Side-chain changes in a minibinder against a DUF2787 domain-containing protein

The starting design was a helical minibinder of 94 residues, set against a helix and nearby loops of its target, a DUF2787 domain-containing protein. Every structure and every effect on binding described here was computed rather than measured.

Target sequence: MRIQYEGLALPVTKRFIDALIEVIEPVKEPMAEFITVNFRDPKYSAEQGGYHPVEIMITGRCGRYELCYITDFCYAGIGDCAELVKSLDFEFIAGTFQDITGYYPIEVAREIYPIWEDNFLTYWLDMGVFEVEVSS

Starting design: GLEPFDLKQVEELAAYLTEEEAEELRRFVAKFDEEGLGSFFIQTLVALVGVVERGNEEKAEEALESMAESSVFGEAYDLAERLAERVRERVAAQ

A model of the two together, with the target as the first chain:
Amino acid sequence: MRIQYEGLALPVTKRFIDALIEVIEPVKEPMAEFITVNFRDPKYSAEQGGYHPVEIMITGRCGRYELCYITDFCYAGIGDCAELVKSLDFEFIAGTFQDITGYYPIEVAREIYPIWEDNFLTYWLDMGVFEVEVSS
Amino acid sequence: GLEPFDLKQVEELAAYLTEEEAEELRRFVAKFDEEGLGSFFIQTLVALVGVVERGNEEKAEEALESMAESSVFGEAYDLAERLAERVRERVAAQ
């Protein structure tokens, strides 16, 4: 399978894409048009915090995919009212970026995305903090 | 806002630093927290420490360069570089 990453509004790295392919390809349905990958720290809770959950969606057909979005979540609210909300949201198809202050053109995230991606890959690949689930 | 996990991580980072450097760390955390980026900043430093602890100097240099070029966290570059050096010293002493 192939995931297009060159020429995107944000500098998505080959390392990120190769790691995604490694977890998706063994388990994906051959005809899936939408594939979601969820990253979860089992110890993350509203009370204690932890490593933020991440969701990545790709779309495509015939083994050729593109990124739809990369979303980092956090808890907001107190106690039983705590809910997961978007902390950082990189929307490649929509062309938008969201953080707690609002919505922006995706190009606004150009300087923070590389830092976010490198942190994420360190947690995932080097520290092994996430349980990974692929769905379609 | 900062979660208990974030506050614990700040204490762990501060344990590598002198009192003056730890004060500087807390000022940056507070500043970035006002922008909603406090947790993100803390986690950036935690990732840097992890890379340095494992002796991956190439990735450590890349992380520091990325921070130096960032308009978001670039002002904390000198602190991050100092933190990396403190971690190297502690690892070498083991």
């Amino acid at each position: 399978m192939r995931i297009q990453y060159e020429g995107l509004a944000l500098p998505v790295t080959k390392r990120f894409i190769d790691a995604l392919i490694e977890v998706i390809e063994p388990v994906k349905e051959p005809m899936a048009e939408f594939i979601t990958v969820n990253f979860r720290d089992p110890k993350y809770s509203a009370e204690q915090g932890g490593y933020h959950p991440v969701e990545i969606m790709i779309t495509g057909r015939c083994g050729r995919y593109e990124l739809c979005y990369i979303t980092d979540f956090c808890y907001a609210g107190i106690g039983d009212c705590a809910e997961l909300v978007k902390s950082l949201d990189f929307e490649f198809i929509a062309g938008t970026f969201q953080d707690i202050t609002g919505y922006y053109p995706i190009e606004v995230a150009r300087e923070i995305y590389p830092i976010w991606e490198d942190n994420f890959l360190t947690y995932w690949l080097d520290m092994g903090v996430f349980e990974v689930e692929v769905s379609s | 806002g900062l979660e208990p996990f974030d506050l614990k991580q700040v204490e762990e980072l501060a344990a590598y630093l002198t009192e003056e450097e730890a004060e500087e760390l807390r000022r940056f955390v507070a500043k970035f927290d006002e922008e909603g980026l406090g947790s993100f900043f803390i986690q950036t430093l935690v990732a840097l420490v992890g890379v340095v602890e494992r002796g991956n100097e190439e990735k450590a240099e890349e992380a520091l360069e990325s921070m130096a070029e960032s308009s978001v966290f670039g002002e904390a570059y000198d602190l991050a570089e100092r933190l990396a050096e403190r971690v190297r010293e502690r690892v070498a002493a083991q």

The binder's third helix laid F40, Q43, T44, A47 and R54 along the target helix from I115 to D126. Binder loop residues S71, V72 and F73 met target E111, I112 and I115, while binder E3, P4 and F5 lay against the target loop from E47 to Y51. Each variant was made from the best design so far, called the template.

Introducing S66L into the binder raised its predicted affinity for the target. The serine, in the fourth helix, had only grazed target I115, whereas leucine packed against target P114 and D118. The larger nonpolar side chain probably filled space beside the target helix, outweighing the loss of a salt bridge between binder K59 and target D126. S66L was carried forward.

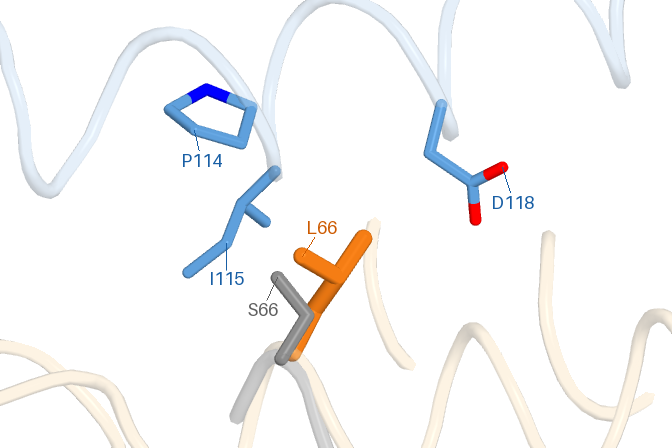
S66L beside target P114, I115 and D118, with the old side chain in gray, the new one in orange and target residues in blue. Only one of the repeated predictions is pictured each time, with dashes for its possible hydrogen bonds; the description keeps to bonds found in a majority of the models.

The S39N/T44L/V72W variant was dropped, as it was predicted to bind far worse. In the template, S39 had brushed target H52, T44 had touched target I115 and hydrogen-bonded to N119, and V72 had rested on target I112. The variant could not be placed reliably. Leucine cannot make threonine's hydrogen bond, and tryptophan may have crowded the loop, but the changes were not separated.

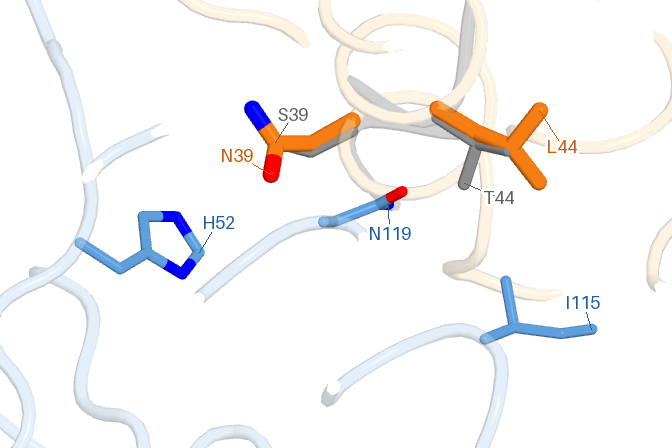
T44L and S39N with target H52, I115 and N119.

Applied to the template, Q9I/G36Q/Q43V strongly disfavored predicted binding. Q9, in the first helix, had hydrogen-bonded to target Y51, loop residue G36 had skimmed target I100, and Q43 had met target Y123 through packing and a backbone hydrogen bond. No dependable complex emerged. Losing the long polar glutamines could have been responsible, as could losing a flexible glycine.

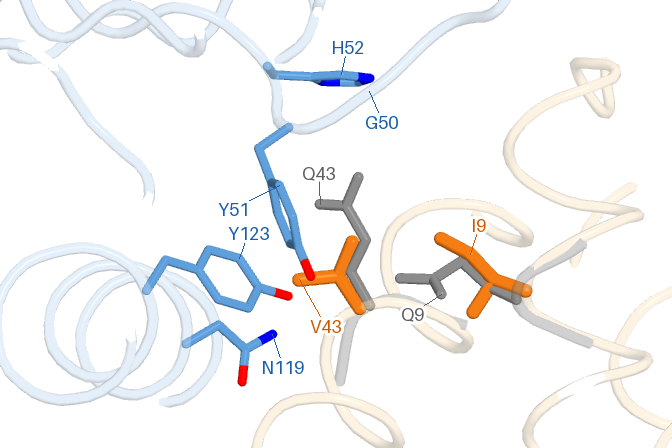
Q43V and Q9I, laid onto the template's pose, near target Y51, H52 and Y123.

The T44Q variant was built from the template and was computed to be much the weaker binder. Threonine had sat against target I115 while hydrogen-bonding to N119, and with glutamine the binder's position became uncertain. Glutamine can also form hydrogen bonds, so this single change suggested that the site needed threonine's compact shape, a reading consistent with the earlier variant containing T44L.

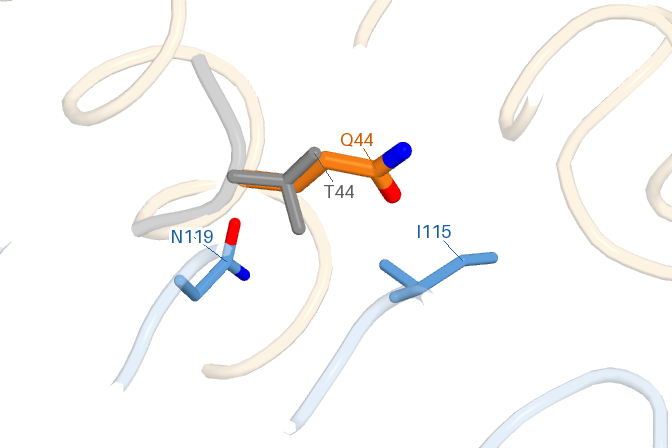
T44Q with target I115 and N119.

With E35F/F73P, the binder was predicted to hold the target far less firmly. E35, in the second helix, had made only glancing contact with target I100, while F73 had covered target I115. No trustworthy arrangement was found for the variant. Proline removes the aromatic ring and constrains the backbone, which made it a plausible cause, though E35F could not be excluded.

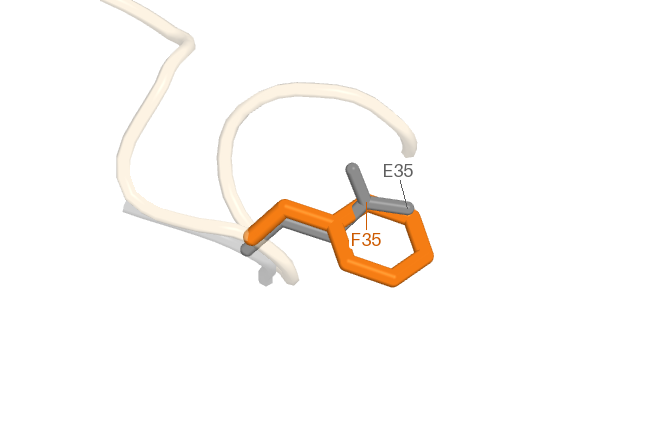
E35F, laid onto the template's pose, with no target residue close enough to be drawn.

In the S71P variant, modelled recognition of the target was far poorer. Serine had hydrogen-bonded to target E111 through both backbone and side chain, and the variant had no well-defined placement. Proline has neither a backbone amide hydrogen nor a hydroxyl to offer a carboxylate, so it probably undid this anchor and may also have bent the loop.

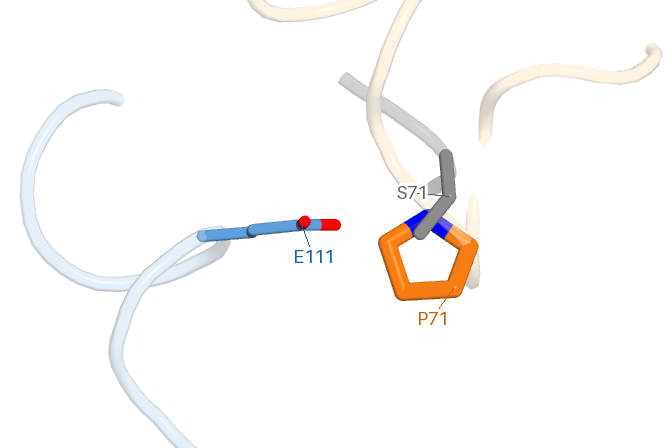
S71P with target E111.

Introducing E3Q/S71V into the binder sharply lowered its predicted affinity. E3 had lain against target G49, and S71 had held target E111. The new contacts could not be established. Valine keeps the backbone amide but lacks the hydroxyl, which hinted that serine's side chain mattered, although removing the charge at binder position 3 may have contributed.

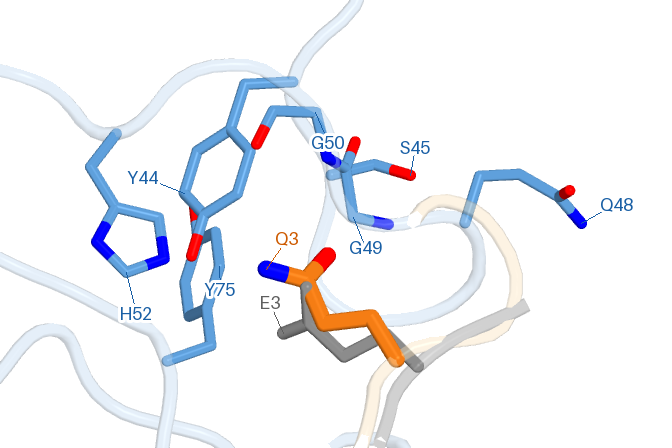
E3Q, laid onto the template's pose, near target Q48, G49, G50 and Y75.

The F5L/Q43N variant was set aside, with far worse binding predicted. F5 had spread over target G49, G50 and Y51 and shared a backbone hydrogen bond with target Q48, while Q43 had leaned on target Y123. Both changes kept the general chemistry in a smaller side chain, yet no credible complex resulted. Lost reach at binder position 43 would also fit the variant containing Q43V.

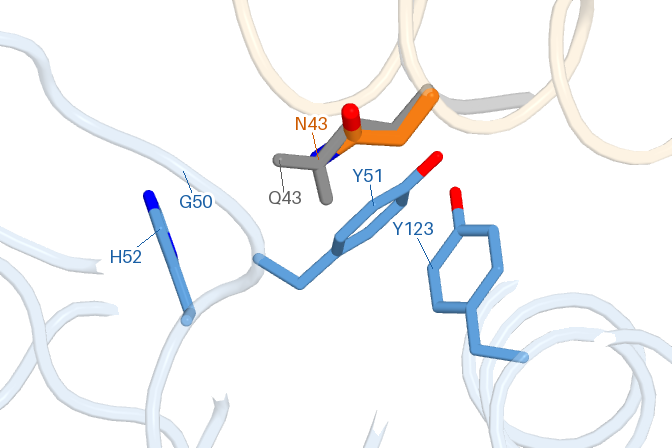
Q43N, laid onto the template's pose, with target G50, Y51, H52 and Y123.

Applied to the template, S71T/F73Y disfavored computed binding. The binder shifted, and neither new residue kept a steady contact, where the originals had engaged target E111 and I115. Binder V72 also came away from target I112. The loop seemed sensitive even to an added methyl or hydroxyl group, though which mattered more remained unknown.

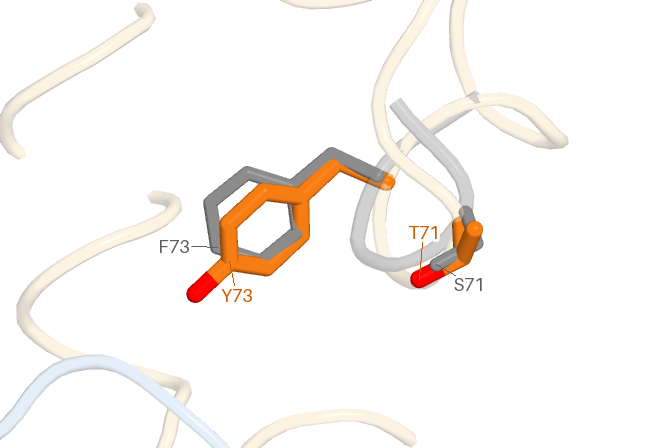
S71T and F73Y, with the old binder laid onto the new pose and no target residue close enough to be drawn.

The P4R/Q43V/S70W variant, built from the template, was predicted to be a far weaker binder. P4 had rested against target E47 and Q48, Q43 against target Y123, and loop residue S70 lightly against target E111 and I115. The variant's placement was unreliable. Replacing Q43 again accompanied a large loss, but the bulky arginine and tryptophan were also possible causes.

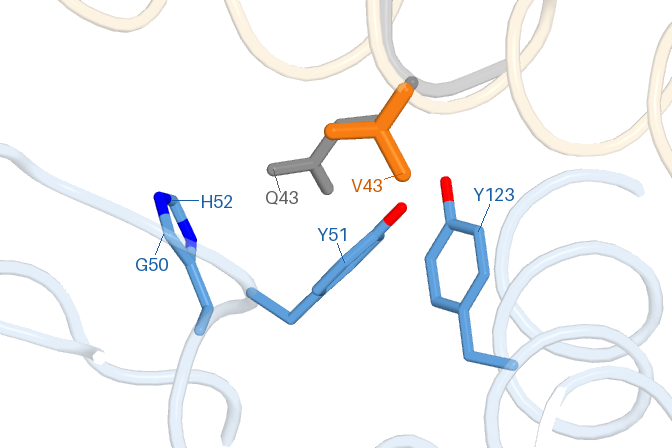
Q43V, laid onto the template's pose, with target G50, Y51, H52 and Y123.

With F40Y/L66F, the binder was expected to hold the target much less firmly. F40 had nestled against target I115 and W116, and L66 against target P114 and D118. With no convincing complex to inspect, the reasons were tentative. Tyrosine may have pushed a hydroxyl into a nonpolar patch, or phenylalanine may have been too broad for leucine's place.

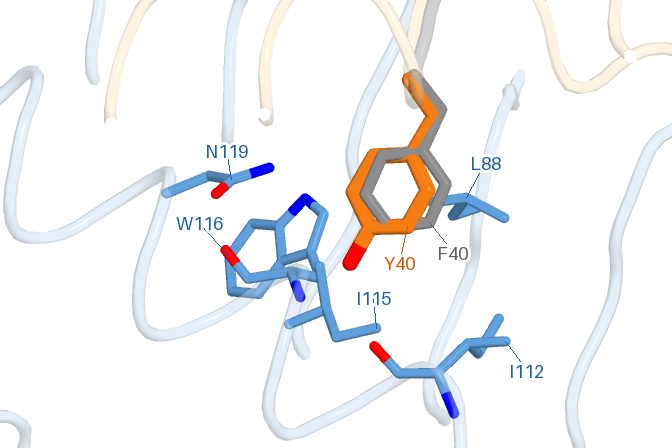
F40Y, laid onto the template's pose, among target L88, I112, I115, W116 and N119.

In the F5G/E62R variant, predicted recognition of the target was far better. Glycine gave up the ring's packing on target G49, G50 and Y51, and the backbone hydrogen bond moved from target Q48 to A46. Binder E3 left target G49 for A46, Y75 and A76, and binder P4 lost target Q48. In the fourth helix, R62 just reached target D118, where glutamate had made no lasting contact.

Glycine may have let the binder's N-terminus settle into a better position, while arginine may have suited the acidic surface nearby. Neither change was tested alone, and both entered the template.

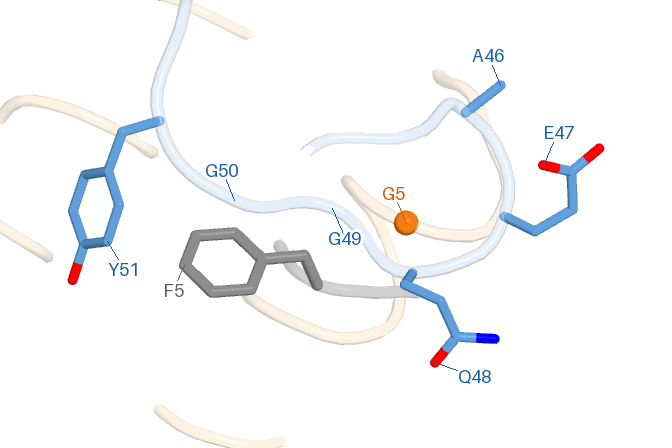
F5G beside the target loop from A46 to Y51.

Introducing S70V into the binder lowered its predicted affinity. Valine packed against target E111 and I115, which serine had only brushed, but neighboring binder S71 lost its backbone hydrogen bond to E111. The branched side chain probably disturbed the loop, and the extra packing apparently did not repay that loss.

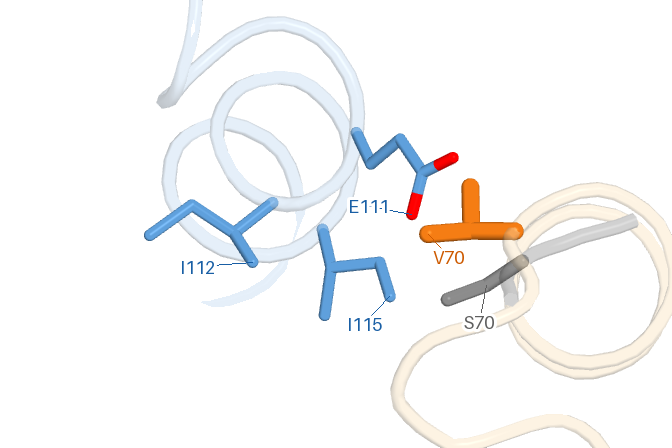
S70V with target E111, I112 and I115.

The A47W/L66Y/S70K variant was dropped for far worse predicted binding. Alanine had fitted against target N119, T122 and Y123, whereas tryptophan lay against target L88, I112, W116 and N119 in a shifted pose. Binder position 66 moved from target P114 and D118 to I112, and K70 found no stable partner. Binder F40 lost target I112, and binder E3 lost target Y75 and A76. Tryptophan was plausibly too large for alanine's place, though the other changes may have helped displace the binder.

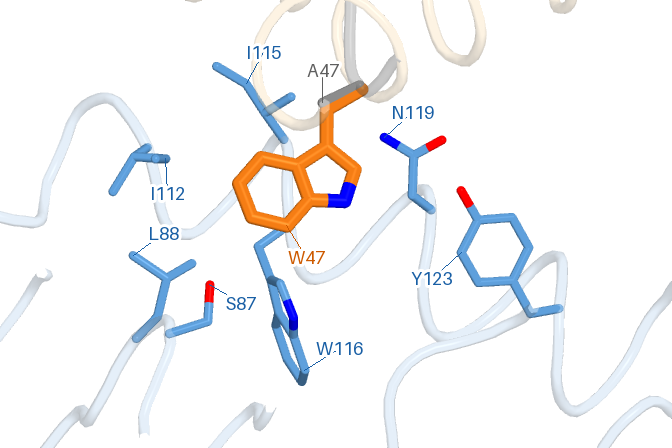
A47W, with the old binder laid onto the new pose, near target L88, I112, W116, N119 and Y123.

Applied to the template, P4A/V72L was about neutral for predicted binding. Alanine, like proline in this template, only skimmed target A46 and E47, and leucine sat on target I112 as valine had. Both positions appeared to tolerate a modest nonpolar exchange, and the template stayed as it was.

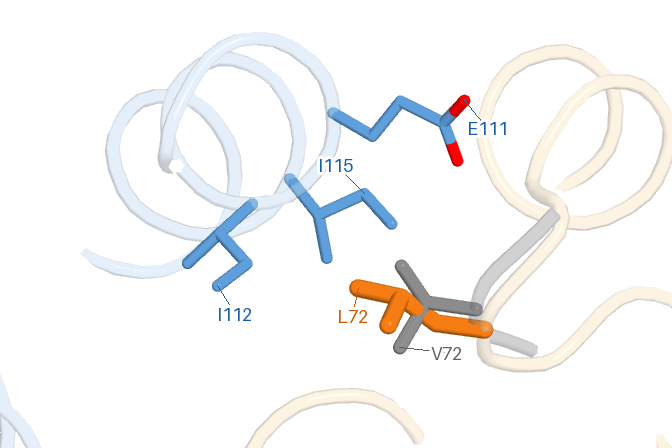
V72L with target E111, I112 and I115.

The V46L/V51A/R54I variant was built from the template and was modelled as the stronger binder. All three changes lay in the third helix. Leucine kept valine's contact with target Y51, alanine eased away from target T122, and isoleucine met target D126 where arginine had been lying on M127. Elsewhere, binder Q43 gained a hydrogen bond to the backbone of target H52, and binder Q9 and T44 gained packing on target G49 and N119, respectively. The helix may have seated more closely, but no single change could be credited. All three were kept.

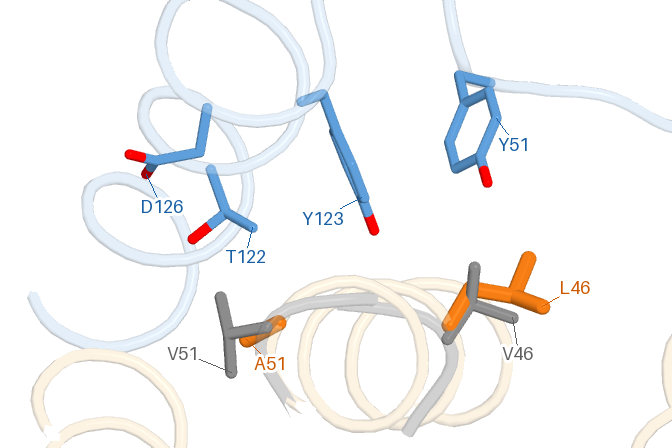
V46L and V51A with target Y51, T122, Y123 and D126.

The best design overall carried F5G/V46L/V51A/R54I/E62R/S66L. It was predicted to bind far better than the start, and its interface was modelled with confidence.

Final design: GLEPGDLKQVEELAAYLTEEEAEELRRFVAKFDEEGLGSFFIQTLLALVGAVEIGNEEKAERALELMAESSVFGEAYDLAERLAERVRERVAAQ

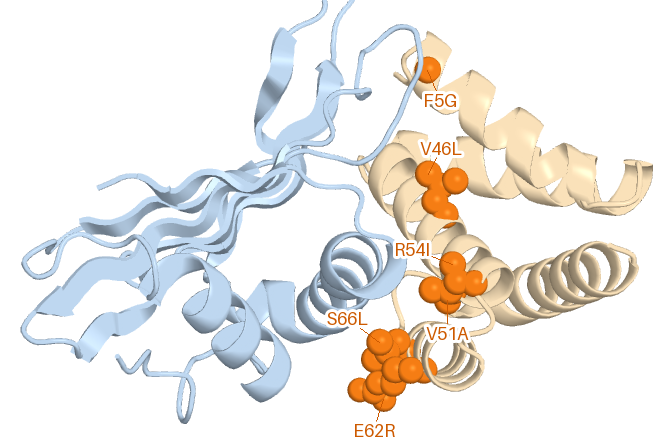
The whole final complex, with the target in pale blue, the binder in pale orange and side chains that differ from the start as orange spheres.

The predictions favored a closely fitted, largely nonpolar face against the target helix. Binder F40 covered target L88, I112, I115 and W116, binder L66 covered target P114, I115 and D118, and the small binder A47 sat against target N119, T122 and Y123. Valine or leucine served at binder position 72, next to phenylalanine at 73. The favored polar anchors were threonine at 44 for target N119, serine at 71 for target E111 and, less certainly because it was never changed alone, glutamine at 43 for the backbone of target G50 and H52. Along that target loop, the best arrangement had binder G5 bonded to the backbone of target A46 and binder L46 on target Y51, with binder E3 reaching target Y75 and A76.

The clearest changes to avoid were T44Q, S71P and S70V, each predicted to weaken binding on its own. Variants that shortened Q43, replaced F73 or put larger aromatic side chains at binder positions 40, 47, 66, 70 or 72 also fared poorly, although those changes always came in combination. Overall, the predictions favored moderately sized side chains that left the hydrogen bonds to target E111 and N119 undisturbed.